The target is ribosomal RNA small subunit methyltransferase E from Selenomonadaceae, or possibly one domain of it.

Target sequence: MRRLFYKGMLADTIEITGSDAHHLMHVMRAKAGQEVIVVDDAGQVGRMEMTAFREEAVTMQLKERLAANTESPLELVLAQCLLKADKMDYVVQKAVELGVTEIVPVKSHNCVVRYDAKKAAARQQRWQKIAEEAAKQCGRTALTEVTSIVDLSALLKDFSGEDTEIVFCYENEADYTVKSCLQSAKGKRLVLLIGPEGGFTLDEAAAVQAAGGRAVTLGPRILRAETAAVAAITVAQYENGDLGA

Starting minibinder: SEREAEAAQVKRWANRKDFKVKRAQRRGEKIDRDEVMRKVKEALDAYKAGLSREDYDAYVRRFRRVLDE

Structure prediction before any mutation:
């Protein structure tokens, strides 16, 4: 049965518009009485019947609420400094599979890739599509948002609350382990800040720490950025989320 | 239980919405208070079976406080 993400809340009757409506009507040629699985903005899952069709809109009626929830109890944000295109795509896909709540692409000093405003918007749209496809494929009951690209200072401002712990993997940190940091951050929103291939500058690391961010090591070997991202997400979900259950 | 699972879903949704409002405030973005409250109540109403009246009212008060900041 086809799965759709709906920007709204399930109700006895809802209306699907946009590209999903177009796809149902014109590609799948759906008929009244046919059913789909709909996941709403709050993660509620419903078996919905298509009942009416109009110009680029499909009306659906709720047939059954399903007791489905694959979302981690950990609110996990991946703040990923920009990587070369295929590595960034890979990280987005794997972060979604590992239960990340939100992906924030970050522009930092040592990023090799540079995007003007038009290319930045196109890249965000590409990554959001990858995230949506990954969420459908692995059965997420929430869509991972990929935000617009931000600088490091904007990231720190955005995540400045006391309910949030920022953790960054820093090659000059040898002693404070990611495990110790995660254990001290139980119950908090977690932001994993992963550097680009070239790492963080001294000034960047100082700025993150001045904002309350915690520098950690992921062990004694230097990891590629995409490896570090997947590893950090995995250990976070193991310690504070749903992989260690 | 299904009721406990639904309560956990409401909590996750509320914490996420709360954060998004606060992030918009930090950015200096204009926030339509009536629209935020309308969407919050719409979401809370969707969780009819899993949400006590006390919890409903607590969530409404929580979002009003966030918007007052």
């Amino acid at each position: 049965m086809r799965r759709l993400f709906y920007k709204g809340m399930l109700a006895d009757t809802i209306e699907i518009t946009g590209s999903d409506a177009h796809h149902l009507m014109h590609v799948m040629r759906a008929k009244a009485g046919q059913e789909v699985i709909v996941v709403d903005d709050a993660g509620q899952v419903g078996r919905m019947e298509m009942t009416a069709f109009r110009e680029e809109a499909v009306t659906m009626q709720l047939k059954e609420r399903l007791a489905a929830n694959t979302e981690s109890p950990l609110e996990l944000v991946l703040a990923q400094c920009l990587l070369k295109a295929d590595k960034m795509d890979y990280v987005v896909q794997k972060a979604v599979e590992l239960g990340v709540t939100e992906i924030v692409p970050v522009k930092s000093h040592n990023c090799v890739v540079r995007y003007d405003a038009k290319k930045a918007a196109a890249r965000q749209q590409r990554w959001q599509k990858i995230a949506e496809e990954a969420a459908k494929q692995c059965g997420r009951t929430a869509l991972t948002e990929v935000t617009s690209i931000v600088d490091l200072s904007a990231l720190l401002k955005d995540f400045s609350g006391e309910d949030t712990e920022i953790v960054f993997c820093y090659e000059n940190e040898a002693d404070y382990t990611v495990k110790s940091c995660l254990q001290s951050a139980k119950g908090k929103r977690l932001v994993l800040l992963i550097g680009p291939e070239g790492g963080f500058t001294l000034d960047e690391a100082a700025a993150v720490q001045a904002a309350g961010g915690r520098a950690v090591t992921l062990g004694p070997r230097i990891l590629r950025a995409e490896t570090a991202a997947v590893a950090a997400i995995t250990v976070a979900q193991y310690e504070n989320g749903d992989l260690g259950a | 239980s299904e009721r406990e699972a639904e309560a956990a879903q409401v909590k996750r949704w509320a914490n996420r919405k709360d954060f998004k409002v606060k992030r918009a405030q930090r950015r200096g973005e204009k926030i339509d208070r009536d629209e935020v409250m309308r969407k919050v109540k719409e979401a809370l109403d969707a969780y009819k079976a899993g949400l006590s009246r006390e919890d409903y009212d607590a969530y409404v008060r929580r979002f009003r406080r966030v918007l007052d900041e």

None of these binders was made or assayed, so every structure and binding effect below is computed.

What does W13D/F19V/A46Q do to the starting design? In the binder's first helix, W13 rests on target A42 and F19 on target F159 and R189. In its second, A46 touches target M9.

Prediction: The variant ranks worse and binds in a different pose. D13 and Q46 have no lasting contacts, and V19 reaches only F159. Lost nonpolar surface is a likely cause, though the substitutions cannot be judged separately.

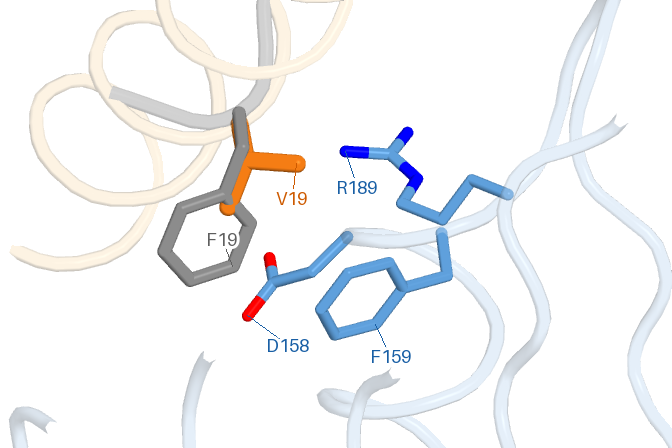
F19V near target D158, F159 and R189, with the old binder laid onto the new pose (old side chain gray, new orange, target residues blue). Here and below, any dashes link polar atoms that lie close in one sampled model; the text follows the consensus of the predictions, so the two can differ.

How does E2D/K20Y/R23E fare? All lie in the first helix. E2 has no steady partner, K20 forms a salt bridge with target E145, and R23 bridges to target E102 while leaning on D158.

Prediction: The variant comes out far behind, with no reliable pose from which to read contacts. Removing positive charges and adding a negative one beside acidic target residues probably contributes.

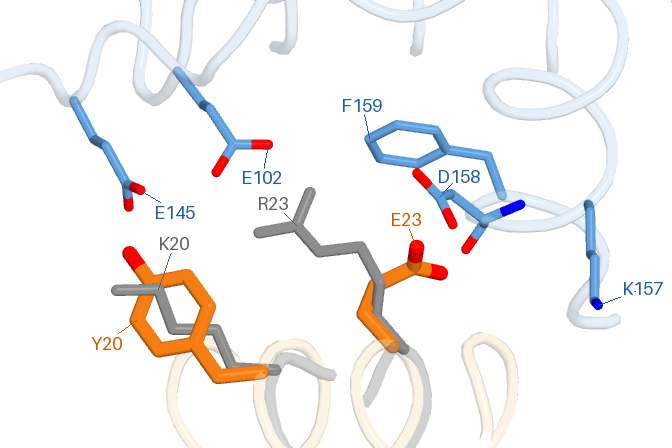
R23E and K20Y laid onto the earlier design's pose, near target E102, E145, K157, D158 and F159.

What follows from F19Q/E42D/Y47M? Binder F19 lies against target F159 and R189, and E42, in the second helix, grazes target M9. Loop residue Y47 contacts target A42 and Q44 and hydrogen-bonds to the A42 backbone.

Prediction: Predicted binding is greatly reduced, and the binder's placement is uncertain. Giving up aromatic rings at separate parts of the interface may be the reason.

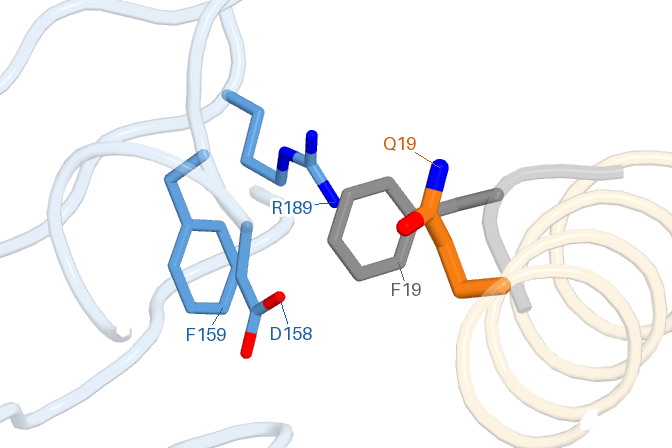
F19Q with target D158, F159 and R189.

What about Y47F alone? It removes the hydroxyl from the binder tyrosine that sits on target A42 and Q44 and bonds to the A42 backbone.

Prediction: The variant ranks better and becomes the working design. F47 keeps the packing without the hydrogen bond, and binder R12 gains contact with target E71. The ring seems to be what counts, and the hydroxyl's bond may not have repaid the cost of shedding water.

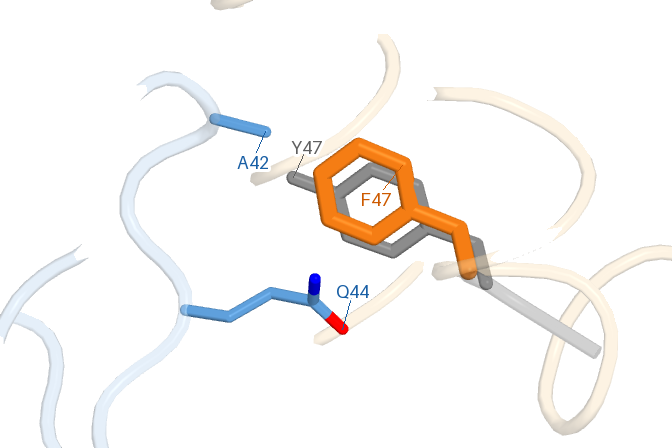
Y47F with target A42 and Q44.

How does R16K/F19M/F63I compare? Binder R16, in the first helix, forms salt bridges with target E75, E102 and E145 and touches T101. F19 meets target F159 and R189, while F63, in the third helix, has no steady target contact.

Prediction: A large reduction in affinity is expected. K16 only brushes target L143 and E145, M19 lies on target D158 and F159, and I63 remains uninvolved. Neighboring contacts rearrange, including a new bridge from binder K17 to target D41. Lysine may be unable to span the acidic cluster as arginine's broad tip does, but the other substitutions could share the blame.

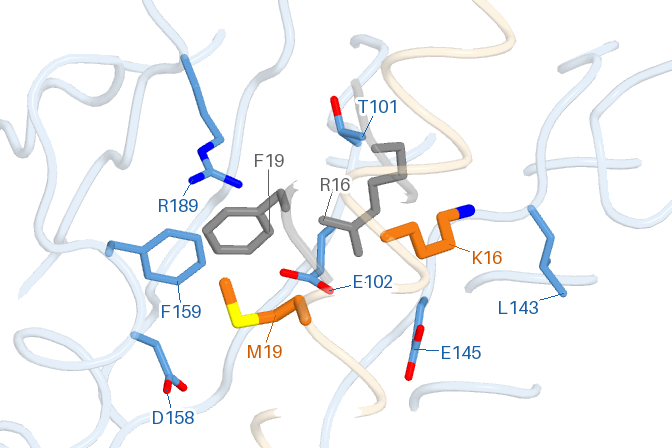
R16K and F19M with target T101, E102, L143, E145, D158, F159 and R189.

What is the effect of R12K/W13Y/E42I? Binder R12 hydrogen-bonds to target N69 and touches E71, W13 covers target A42, and E42 skims target M9.

Prediction: The variant comes out behind. K12 bonds to the backbone of target S72 instead, Y13 loses hold, and I42 settles against M9. The bond from binder Q9 to target G43 also goes. The smaller side chains at 12 and 13 may anchor this stretch of helix less well.

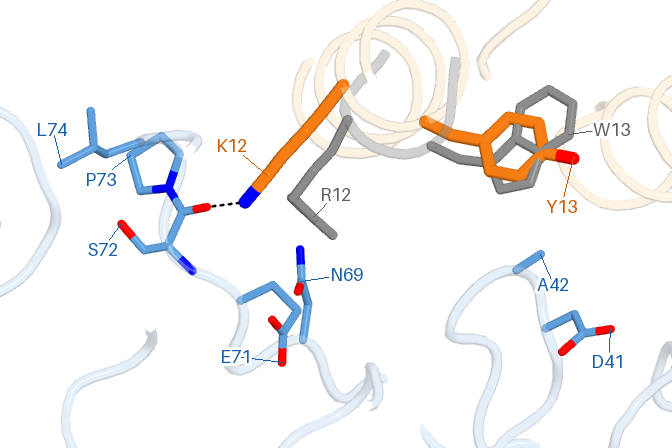
R12K and W13Y with target D41, A42, N69, E71, S72, P73 and L74.

Where does E2L/Q9T land? Near the start of the first helix, binder E2 has no steady partner and Q9 hydrogen-bonds to the backbone of target G43.

Prediction: Predicted binding is improved, and both substitutions join the working design. L2 lies on target R65 and A67, T9 rests on G43, and binder A5 now reaches A67. Binder R16 loses its bridge to target E145 and sits near the like-charged target R189. Extending nonpolar contact to the helix tip plausibly helps, although neither substitution is tested alone.

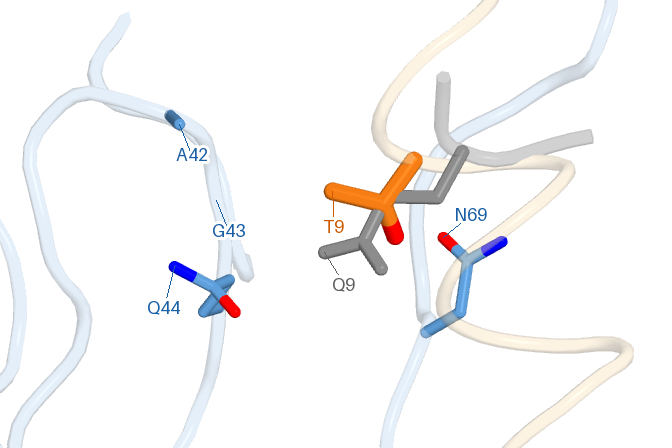
Q9T with target A42, G43, Q44 and N69.

Does E42Q matter? It neutralizes the binder glutamate that just reaches target M9.

Prediction: Predicted binding is essentially unchanged, so E42 stays. Q42 has no lasting contact, suggesting that this charge at the edge matters little.

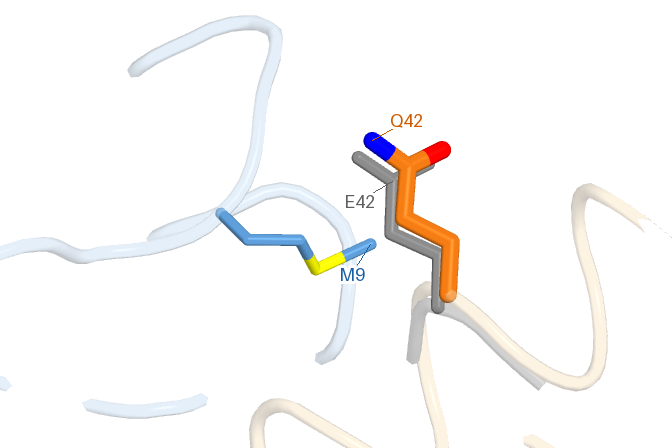
E42Q with target M9.

What happens with R23K/R26M/F47L? Binder R23 engages target E102 and D158, and F47 sits on target A42 and Q44. R26, late in the first helix, bonds through its own backbone to target K157 and also to the backbone of D158.

Prediction: The variant ranks far worse. K23 keeps its partners, but M26 loses the D158 bond and L47 loses A42. Binder R16 also gives up its bridges to target E75 and E102. These scattered losses probably add up.

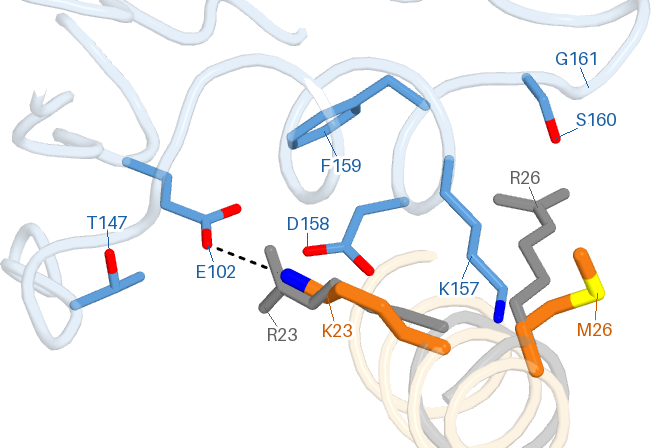
R26M and R23K with target E102, T147, K157, D158, F159, S160 and G161.

How does T9I fare? The binder threonine, which rests on target G43, gives way to a larger, nonpolar side chain.

Prediction: It ranks about level, and T9 is kept. I9 touches both G43 and target Q44, and binder F47 and K48 pick up target M9 and R65, respectively. The added contacts bring no evident gain.

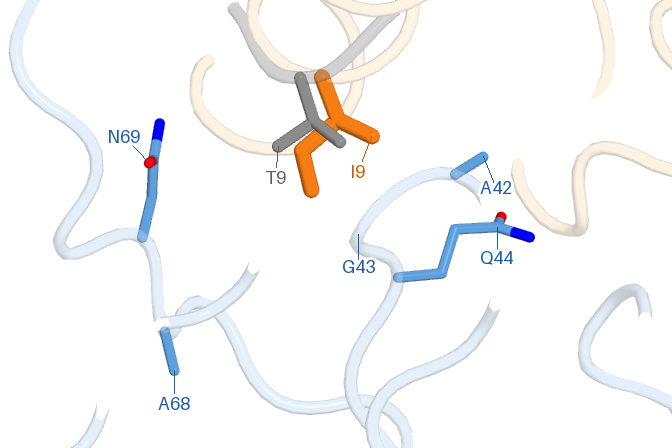
T9I with target A42, G43, Q44, A68 and N69.

What comes of L2E/R16A/R26K? Binder L2 lies on target R65 and A67, R16 bridges to target E75 and E102, and R26 bonds to target K157 and D158.

Prediction: The variant falls far behind. E2 keeps only A67, A16 has no steady contact, and K26 holds K157 but trades D158 for the backbone of target S160. Leaving the acidic cluster without its arginine is a likely contributor.

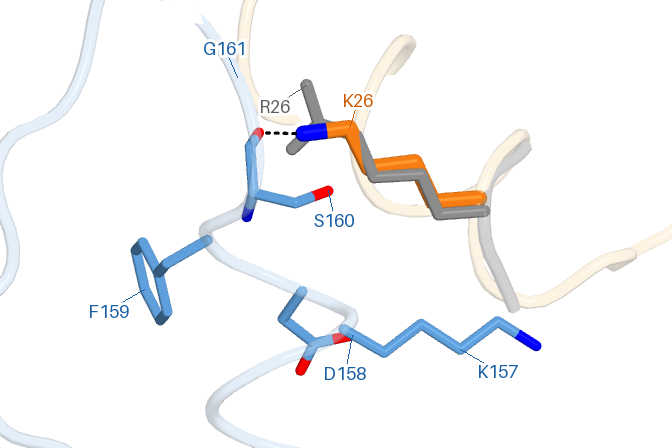
R26K with target K157, D158, F159, S160 and G161.

And R16A/R26H, with L2 in place? Again the binder arginines replaced are those holding target E75 and E102, and target K157 and D158.

Prediction: This is expected to reduce affinity sharply. A16 finds no partner, and H26 only grazes K157. Neither replacement seems able to supply arginine's reach and hydrogen bonds.

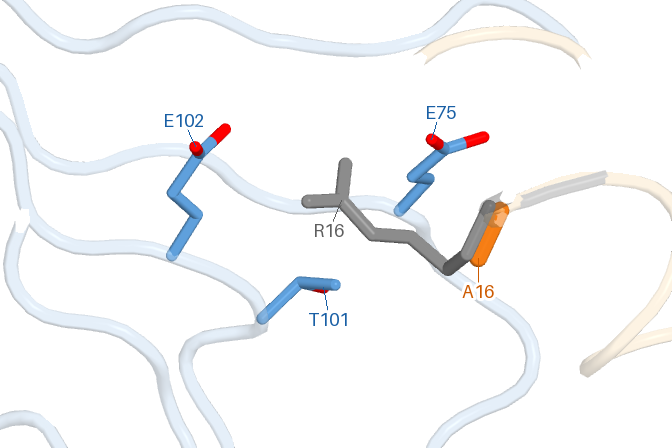
R16A with target E75, T101 and E102.

What does F19H do on its own? A smaller, polar ring replaces the binder phenylalanine lying against target F159 and R189.

Prediction: The variant ranks far worse. H19 keeps both neighbors and adds a hydrogen bond to R189, while binder R16 regains target E145, so the contacts do not explain the drop. The site may need a large nonpolar ring, which would also fit the variants carrying valine, glutamine and methionine here.

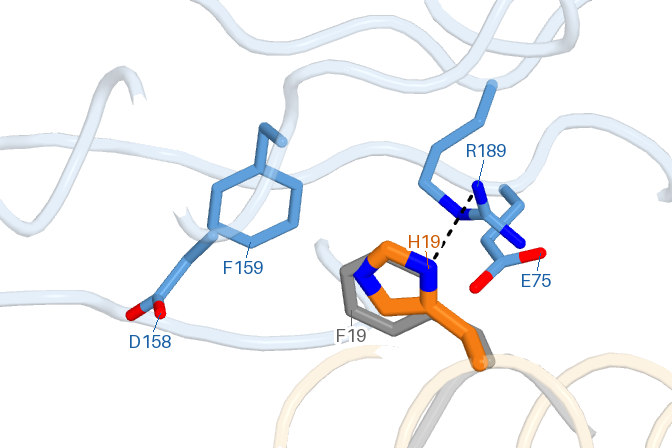
F19H with target E75, D158, F159 and R189.

How does R23H/R27F/A46T compare? In the first helix, binder R23 and R27 form salt bridges with target E102 and D158, respectively. Binder A46 touches target M9.

Prediction: Predicted binding is reduced. H23 hydrogen-bonds to D158, F27 spreads over target A154, K157 and D158, and T46 adds a bond to target Q44. Binder K20 and R26 form substitute salt bridges, but these may not make up for the positive charge removed.

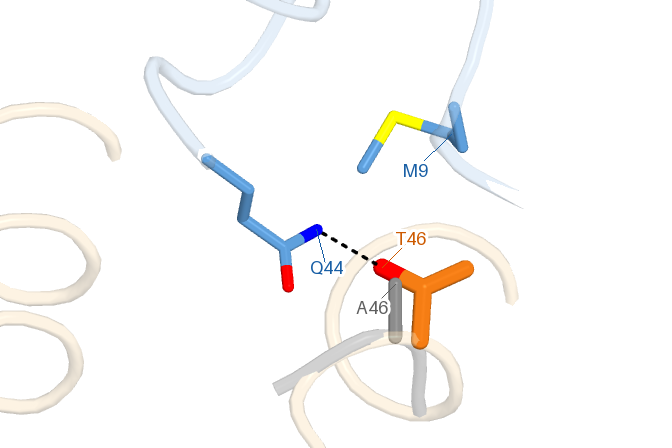
A46T with target M9 and Q44.

What is the result of A5V/A46S/K48P? Binder A5 touches target A67, A46 touches target M9, and loop residue K48 has no steady partner.

Prediction: The variant comes out ahead and is the new working design. V5 stays on A67. S46 keeps M9, hydrogen-bonds to target Q44 and bonds through its backbone to target R65, against which P48 also rests. Proline may stiffen the loop in a useful shape, but the credit belongs to the set.

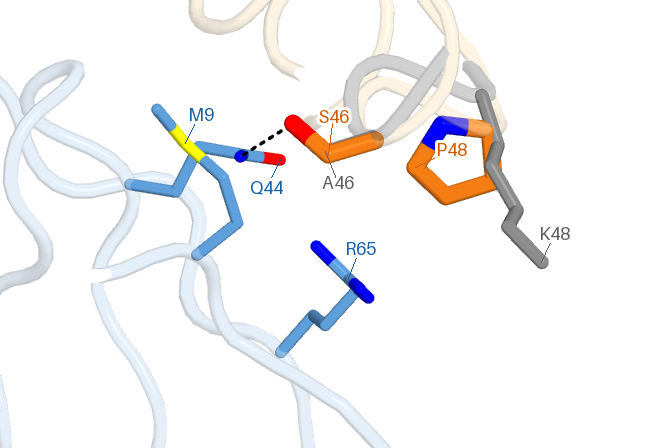
A46S and K48P with target M9, Q44 and R65.

How does R16A/R23K fare in this setting? Binder R16 bridges to target E75 and E102, and R23 engages target E102 and D158.

Prediction: It ranks worse. K23 preserves the arginine's contacts, whereas A16 hardly reaches E75. That points to position 16, in line with every earlier variant that replaced it.

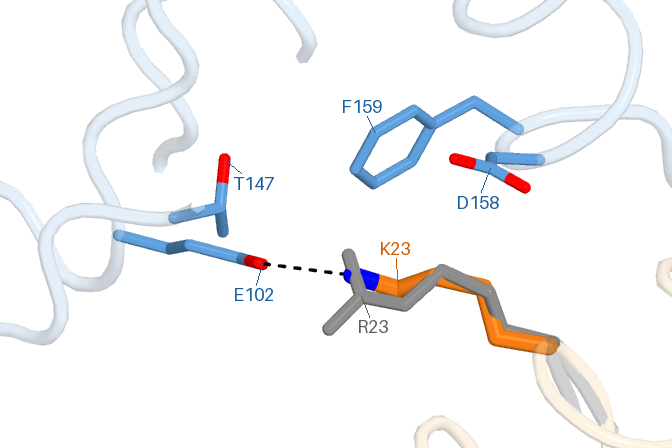
R23K with target E102, T147, D158 and F159.

What does A8R do? This binder alanine, in the first helix, makes only glancing contact with target N69.

Prediction: The ranking is about the same, so A8 remains. R8 lies along N69, and binder T9 gains a hydrogen bond to it. Such contacts may be too exposed to add much.

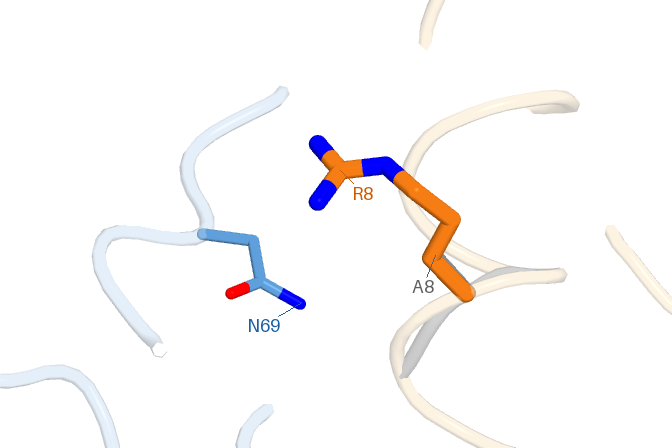
A8R with target N69.

The best design overall carries E2L/A5V/Q9T/A46S/Y47F/K48P. It ranks far better than the start, and its interface is predicted with confidence.

Final sequence: SLREVEAATVKRWANRKDFKVKRAQRRGEKIDRDEVMRKVKEALDSFPAGLSREDYDAYVRRFRRVLDE

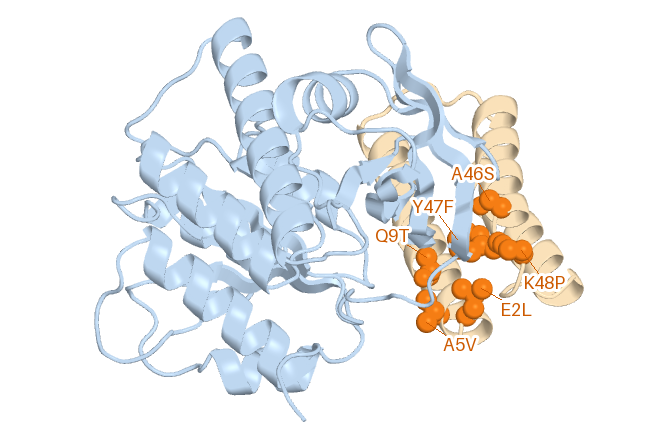
The final complex, with the target pale blue, the binder pale orange and side chains that differ from the start as orange spheres.

The predictions favor a binder whose first helix offers positive side chains to the target's acidic surface: R16 for E75 and E102, K20 for E145, R23 for E102 and R27 for D158, with R26 bonding to the target backbone nearby. Among these charges they favor phenylalanine at 19, against target F159 and R189.

Elsewhere they favor close packing: binder L2 and V5 on target A67, T9 on G43, R12 on E71, and W13 and F47 on A42. A small polar S46 and a rigid P48 suit the patch around target M9, Q44 and R65. Single substitutions support the phenylalanines at 19 and 47, while the other preferences rest on combined changes.

The predictions argue against shortening R16, stripping positive charge from the first helix, or making position 19 polar. Extra bulk at 8 or 9 and neutralizing E42 bring no predicted gain.